The target is the SUF system NifU family Fe-S cluster assembly protein from the Microgenomates group.

Target sequence: MLDRVYKDFLLDHYRNPRNNGHLKKKTHSASLYNAMCGDRIHLEILLSDDTVQDASFTGEGCVISTASASLLTSFIKNKKISELNNLTRKSMIDLVGIEVSPGRIKCLLLPYEALKKALE

Starting minibinder sequence: MSEIEREIEEFGRSMNPRLRPIFEEVIREFLRRGGADPDEFERILRRKFGAKFEINREAFEFLLRRLRELAQ

Computed backbone of the complex, before any changes:
Amino acid sequence: MLDRVYKDFLLDHYRNPRNNGHLKKKTHSASLYNAMCGDRIHLEILLSDDTVQDASFTGEGCVISTASASLLTSFIKNKKISELNNLTRKSMIDLVGIEVSPGRIKCLLLPYEALKKALE
Amino acid sequence: MSEIEREIEEFGRSMNPRLRPIFEEVIREFLRRGGADPDEFERILRRKFGAKFEINREAFEFLLRRLRELAQ
Repeated sequence: MLDRVYKDFLLDHYRNPRNNGHLKKKTHSASLYNAMCGDRIHLEILLSDDTVQDASFTGEGCVISTASASLLTSFIKNKKISELNNLTRKSMIDLVGIEVSPGRIKCLLLPYEALKKALE
Repeated sequence: MSEIEREIEEFGRSMNPRLRPIFEEVIREFLRRGGADPDEFERILRRKFGAKFEINREAFEFLLRRLRELAQ
């Protein structure tokens, strides 16, 4: 039951990705491409007073990378930049919450790496 | 089989083993309390799990919604 419910949760984020699109106003952005699987992401963020006011993404990706982007952009809204700087790869793995093969870990981490690049 | 269905079968087989015991405890708390007001249950889980609840909030909310549907 629990594994099925969790798969349905991630499929919902894949099929109905939150924050999919472009911001009217942004302060930070980054694009990344994973040459091994062809996944790509463009991430946009509006920071105001060191707080994420809005976030969005676009791109082409697998179930894992798309669900990861949807979860990440929802998670970071209303977070302080100090909280974003404390996010690690382990935090991202926990956020998505599934076991993935070593070959899939880059798909899971692509949105996180885009966030780190955008905040540089 | 569609490409989407093939991707579903290929992506992770189960929840992260570090998270599974936490989500199982959510189910046990739901059953013990006979269902719960979502806001009160969130407060209980936040107190019990702290930062782990916050990072997985959407997944907890999704699980709770499914548990309430099954209880009806």

Every structure here, and every gain, loss or tie in binding, is computed rather than measured.

## Design 1: F23Y + F62Y

Q: Binder F23, in helix 2, rests against target L2 and Y6, while binder F62, in helix 4, lies on target V5, D8 and F9. Does F23Y + F62Y gain or lose predicted affinity compared with the starting design?

A: It loses predicted affinity, so the starting design stays. The variant cannot be placed reliably on the target. An added hydroxyl may be hard to accommodate in hydrophobic packing, but either replacement could be responsible.

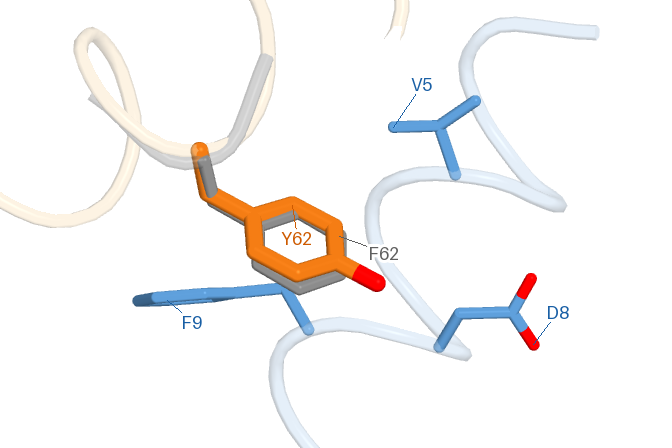
F62Y beside target V5, D8 and F9, with the old side chain in gray, the new one in orange and target residues in blue. The close-ups each come from a single predicted structure, whose polar contacts are dashed; the text follows the consensus of the predictions, so the two can differ.

## Design 2: E58G

Q: Binder E58, in helix 4, touches target F9 and hydrogen bonds to target H13. Would the E58G variant be preferred over the starting design?

A: No, neither is predicted to bind better, and E58 stays. Glycine loses the hydrogen bond and only grazes target F9, which suggests that glutamate contributes little here overall.

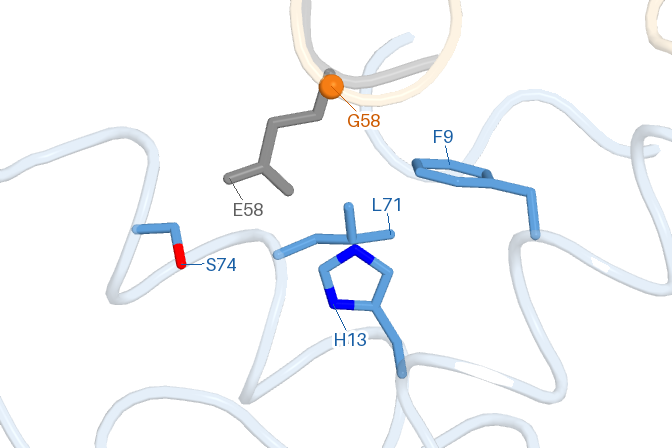
E58G with target F9, H13, L71 and S74.

## Design 3: S14G

Q: Binder S14, at the end of helix 1, hydrogen bonds to target E99 through its side chain and its backbone. Does S14G strengthen the binder's hold?

A: Yes, it strengthens predicted binding, making this the best design so far. Only the backbone bond to target E99 remains, so the contacts don't explain the gain. Glycine's flexibility may ease the turn from helix into loop.

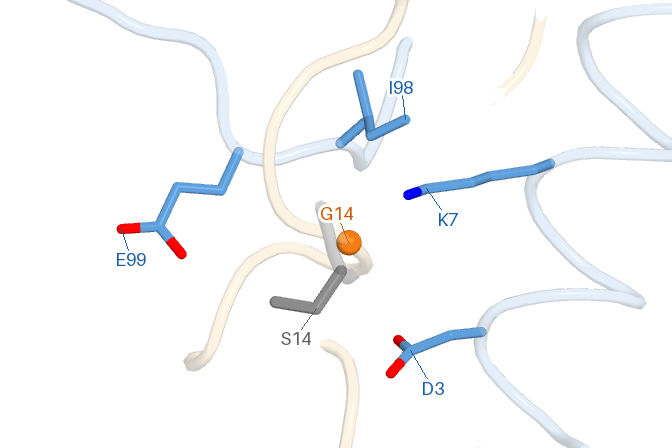
S14G with target D3, K7, I98 and E99.

## Design 4: E58M

Q: With S14G in place, binder E58 still meets target F9 and hydrogen bonds to target H13. What is the verdict on E58M?

A: It is predicted to be highly beneficial, and joins S14G in the best design so far. Methionine nestles among target F9, L71, S74 and F75. This largely hydrophobic patch probably suits a long, flexible, nonpolar side chain, whereas glutamate brings a charge and glycine leaves it unfilled.

The binder also shifts. Its E7 and E10 form salt bridges with target R4, while its I8 and F11 leave target L11 and I64, respectively.

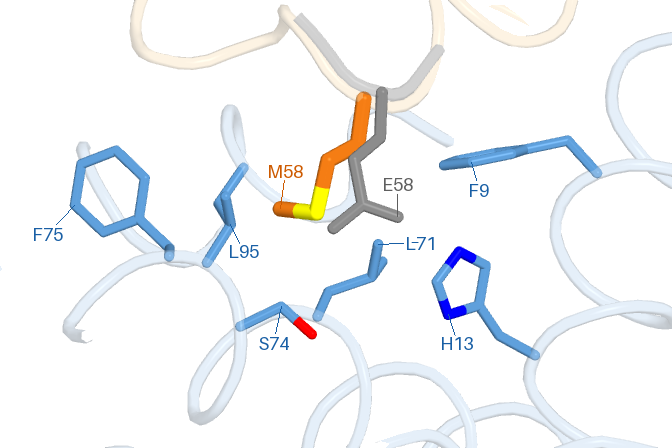
E58M with target F9, H13, L71, S74, F75 and L95.

## Design 5: N16K + R66L

Q: Binder N16, in the loop after helix 1, hydrogen bonds to target D94 and the backbone of G97, and touches E99. Binder R66, in helix 4, sits near target R4, touches V5 and forms a salt bridge with D8. Does N16K + R66L bind less well than the best design so far?

A: Yes, it is predicted to bind far less well, and is dropped. The lysine lies along target I93, G97, I98 and E99, keeping the backbone bond but not the bond to D94. The leucine retains only target V5. The binder shifts and loses its salt bridges to target R4. Lost polar contacts probably outweigh the new packing, though the replacements' effects can't be separated.

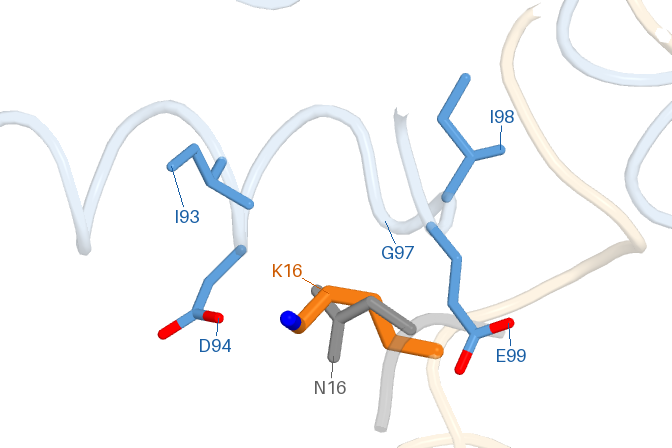
N16K with target I93, D94, G97, I98 and E99.

## Design 6: R18N + M58E

Q: Binder R18, in helix 2, leans on target K90 and forms a salt bridge with target D94. Binder M58 fills the patch at target F9, L71, S74 and F75. True or false: R18N + M58E would cost the binder some of its binding.

A: True, much predicted binding is lost, and neither replacement is kept. The asparagine finds no lasting partner, the glutamate returns to target F9 and H13, and the binder shifts. Undoing design 4's large gain likely explains much of the drop, while the share due to R18N is unknown.

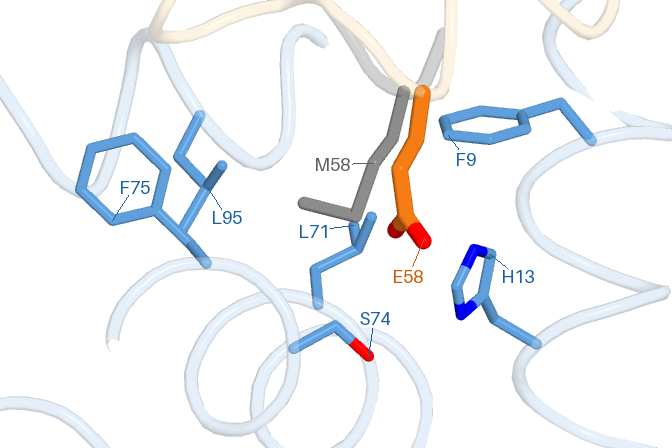
M58E with target F9, H13, L71, S74, F75 and L95.

## Design 7: E7D

Q: Binder E7, in helix 1, forms a salt bridge with target R4. Does E7D gain or lose affinity compared with the best design so far?

A: Neither; predicted affinity is conserved, and E7 stays. Aspartate keeps the salt bridge and also touches target V5, so a shorter acid appears to serve equally well.

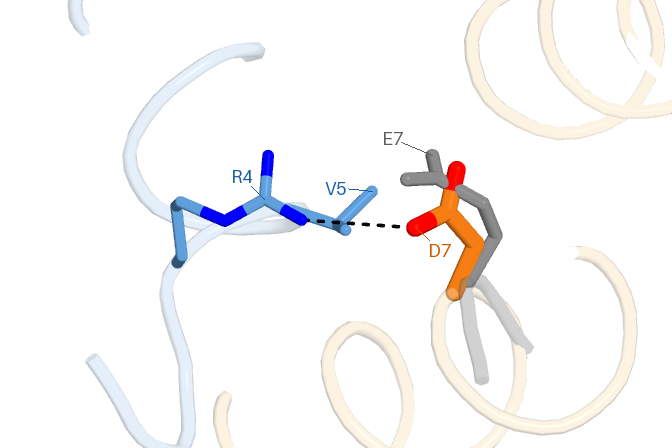
E7D with target R4 and V5.

## Design 8: A59F

Q: Binder A59, in helix 4, tucks against target Y6 and F9. Would A59F be preferred over the best design so far?

A: No, the alanine version is predicted to bind far better and is retained. Phenylalanine touches target V5 as well as Y6 and F9, but the binder moves, and its E7 and E10 lose their salt bridges to target R4. The ring is probably too bulky for a space that fits a methyl group.

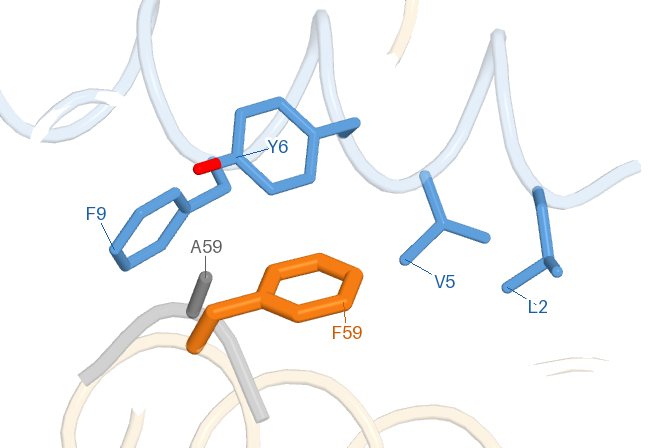
A59F with target L2, V5, Y6 and F9.

## Design 9: N56M

Q: Binder N56, in helix 4, hydrogen bonds to target Y6 and the backbone of target D94. Does N56M tighten the binder's grip?

A: No, predicted binding gets much weaker, so N56 stays. Methionine makes no consistent contact with the target. This position seems to need a hydrogen-bonding group, which asparagine's amide supplies and methionine cannot replace.

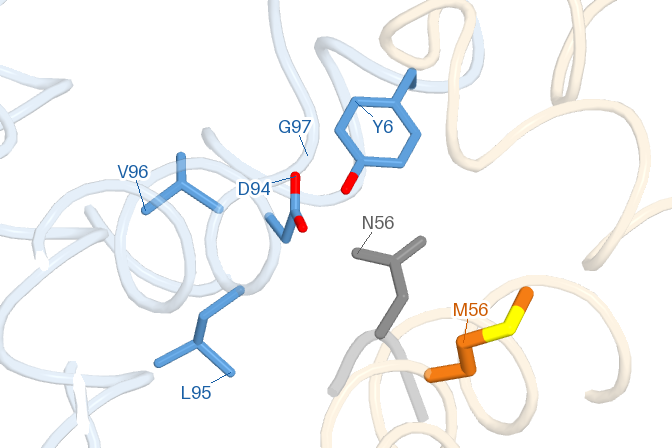
N56M with target Y6, D94, L95, V96 and G97.

## Design 10: P21A + E69R

Q: Neither binder P21, in helix 2, nor binder E69, in helix 4, is in regular contact with the target. What is the verdict on P21A + E69R?

A: The pair is predicted to be beneficial, and joins S14G and E58M in the best design so far. Neither new residue settles against the target, so direct contacts don't explain the gain. Elsewhere, binder E10, N16 and L19 pick up packing with target L2, I98 and G97, respectively, while binder G14 loses its backbone bond to target E99. Alanine may steady its helix, or arginine may improve the charge balance, but neither is tested alone.

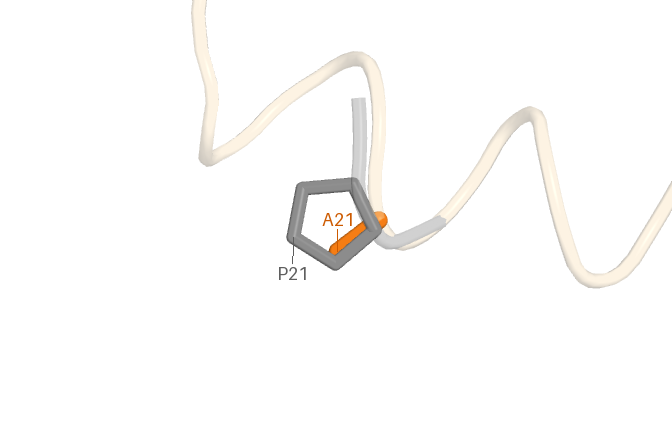
P21A, with no target residue close enough to be drawn.

## Design 11: F62Y

Q: Binder F62 now lies against target D8 and F9. Does the F62Y variant bind less well than the best design so far?

A: No, it is predicted to bind about as well, and F62 stays. Tyrosine keeps the same packing, presumably because it keeps the ring, although binder R66 loses its salt bridge to target D8. This hints that F23Y drives the loss in design 1, but the binder's sequence and pose differ between the two tests.

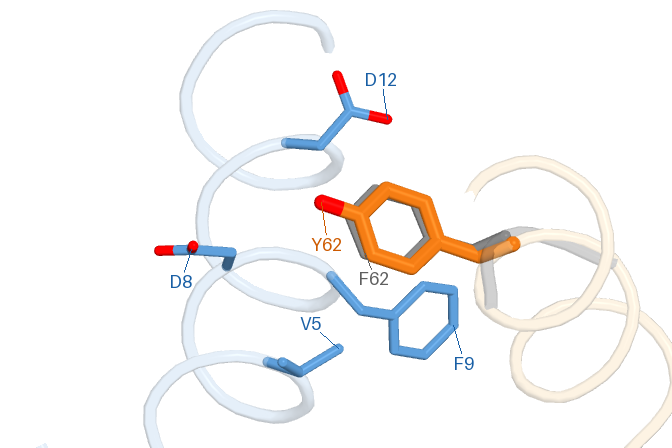
F62Y with target V5, D8, F9 and D12.

## Design 12: E7V + F62L

Q: Binder E7 pairs with target R4, and binder F62 covers target D8 and F9. True or false: E7V + F62L would cost some binding.

A: True, the predicted loss is large, and the pair is set aside. Valine cannot form the salt bridge and just brushes target V5, while leucine reaches target F9 but not D8. The neutral E7D and F62Y replacements preserve the charge and the ring, so losing either feature, or both, plausibly explains the drop.

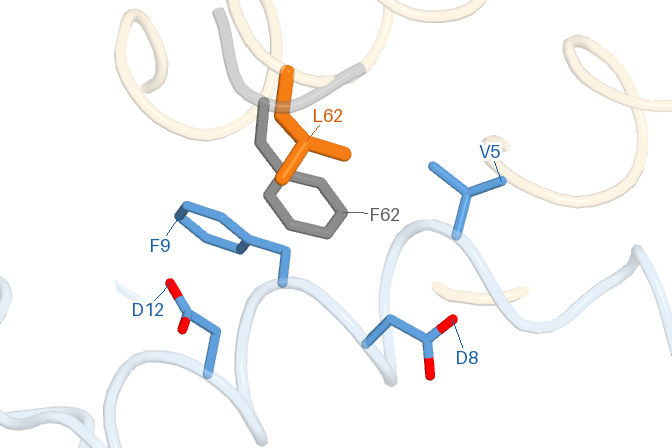
F62L with target V5, D8, F9 and D12.

## Design 13: E7F + F11H

Q: Binder E7 bridges to target R4, and binder F11, a turn along helix 1, rests on target V5 and Y6. Does E7F + F11H gain or lose affinity?

A: It loses a great deal of predicted affinity and is not kept. The binder shifts, placing its F7 against target C62, V63 and I64, with its H11 hydrogen bonding to target R104. These contacts apparently fail to make up for those lost around target R4, V5 and Y6. Either replacement could drive the move.

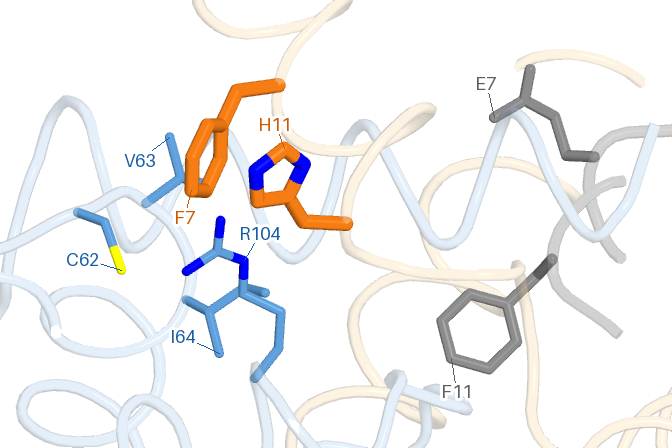
E7F + F11H with target C62, V63, I64 and R104, the old binder laid onto the new pose.

## Design 14: N16T

Q: Binder N16 hydrogen bonds to target D94 and the backbone of G97, and lies along G97, I98 and E99. Would N16T be preferred over the best design so far?

A: No, the asparagine version is predicted to bind much better and stays. Threonine keeps the packing and the backbone bond but loses target D94, and the binder shifts. Lysine loses that same bond in design 5, suggesting that asparagine's reach and geometry help anchor the loop.

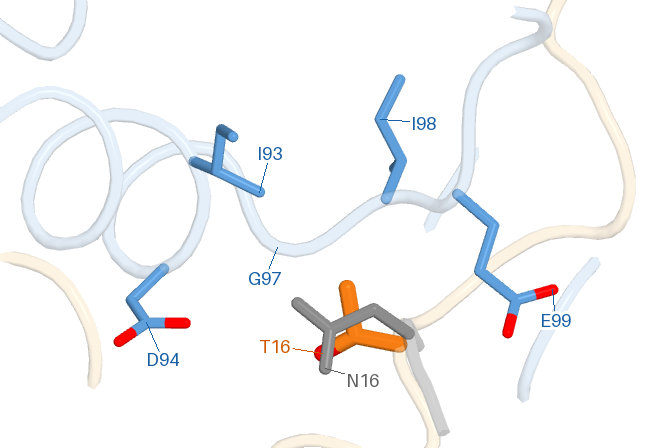
N16T with target I93, D94, G97, I98 and E99.

## Design 15: E10Y + L19E

Q: Binder E10, in helix 1, forms a salt bridge with target R4 and touches L2 and V5. Binder L19, in helix 2, sits against target D94 and G97. Does E10Y + L19E strengthen the binder's hold?

A: No, predicted binding gets far weaker, and the pair is dropped. The pose is too uncertain to read contacts from. Tyrosine removes a charge that complements target R4, and glutamate could be repelled by target D94, so either may contribute.

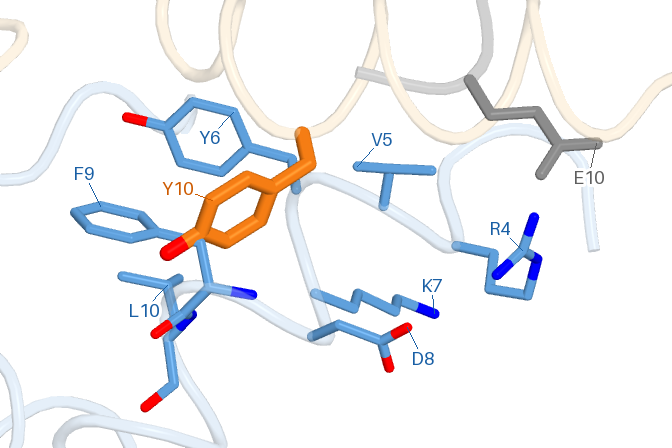
E10Y with target R4, V5, Y6 and their neighbors, the variant laid onto the earlier design's pose.

## Design 16: K48R + M58D

Q: Binder K48, in helix 3, has no stable target partner, while binder M58 sits among target F9, L71, S74 and F75. What is the verdict on K48R + M58D?

A: It is predicted to be strongly detrimental and is not kept. The arginine likewise finds no partner, the aspartate touches only target F9, and the binder shifts. K48R is not tested alone, but M58D is the likelier cause, since glutamate also does far worse than methionine at this hydrophobic patch.

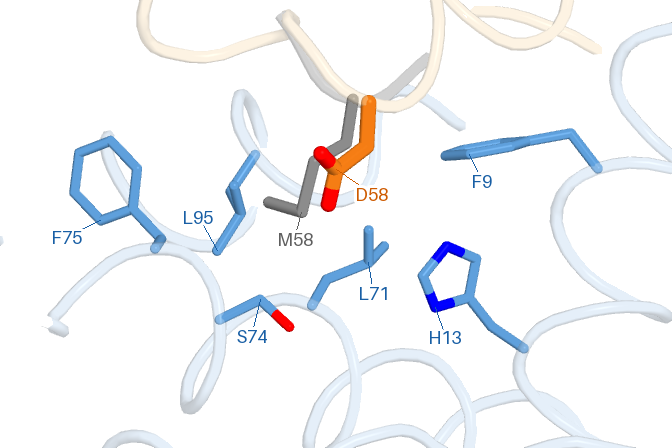
M58D with target F9, H13, L71, S74, F75 and L95.

## The best design overall

Design 10, carrying S14G + P21A + E58M + E69R, comes out on top. It is predicted to bind far better than the starting design, and its interface is modelled with confidence.

Final sequence: MSEIEREIEEFGRGMNPRLRAIFEEVIREFLRRGGADPDEFERILRRKFGAKFEINRMAFEFLLRRLRRLAQ

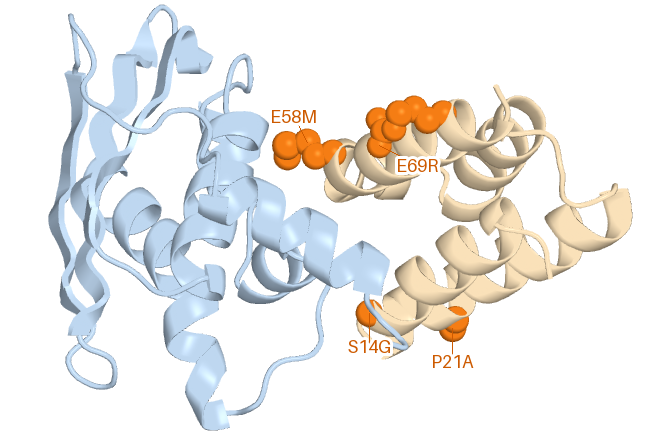
The whole final complex, with the target in pale blue, the binder in pale orange and the side chains that differ from the start as orange spheres.

## What this target wants from a binder

Most clearly, the predictions favor a long nonpolar side chain, here methionine, at binder position 58, filling the patch at target F9, L71, S74 and F75. Nearby, they favor a small residue at binder position 59, against target Y6 and F9, and accept either phenylalanine or tyrosine at 62.

Around this packing, they favor asparagine at binder positions 16 and 56, hydrogen bonding to target D94 and its backbone, respectively. Either acid at binder position 7 pairs with target R4. Binder E10, F11, R18, L19, F23 and R66 also look worth keeping, though that evidence comes only from paired replacements. Glycine at binder position 14 and the P21A + E69R pair improve predicted binding, perhaps indirectly.

The predictions argue against an acid at binder position 58, a bulky ring at 59, and giving up the amide at 16 or 56. They also give reason to be wary of new contacts that come at the cost of the salt bridges to target R4, a trade that repeatedly accompanies much weaker predicted binding.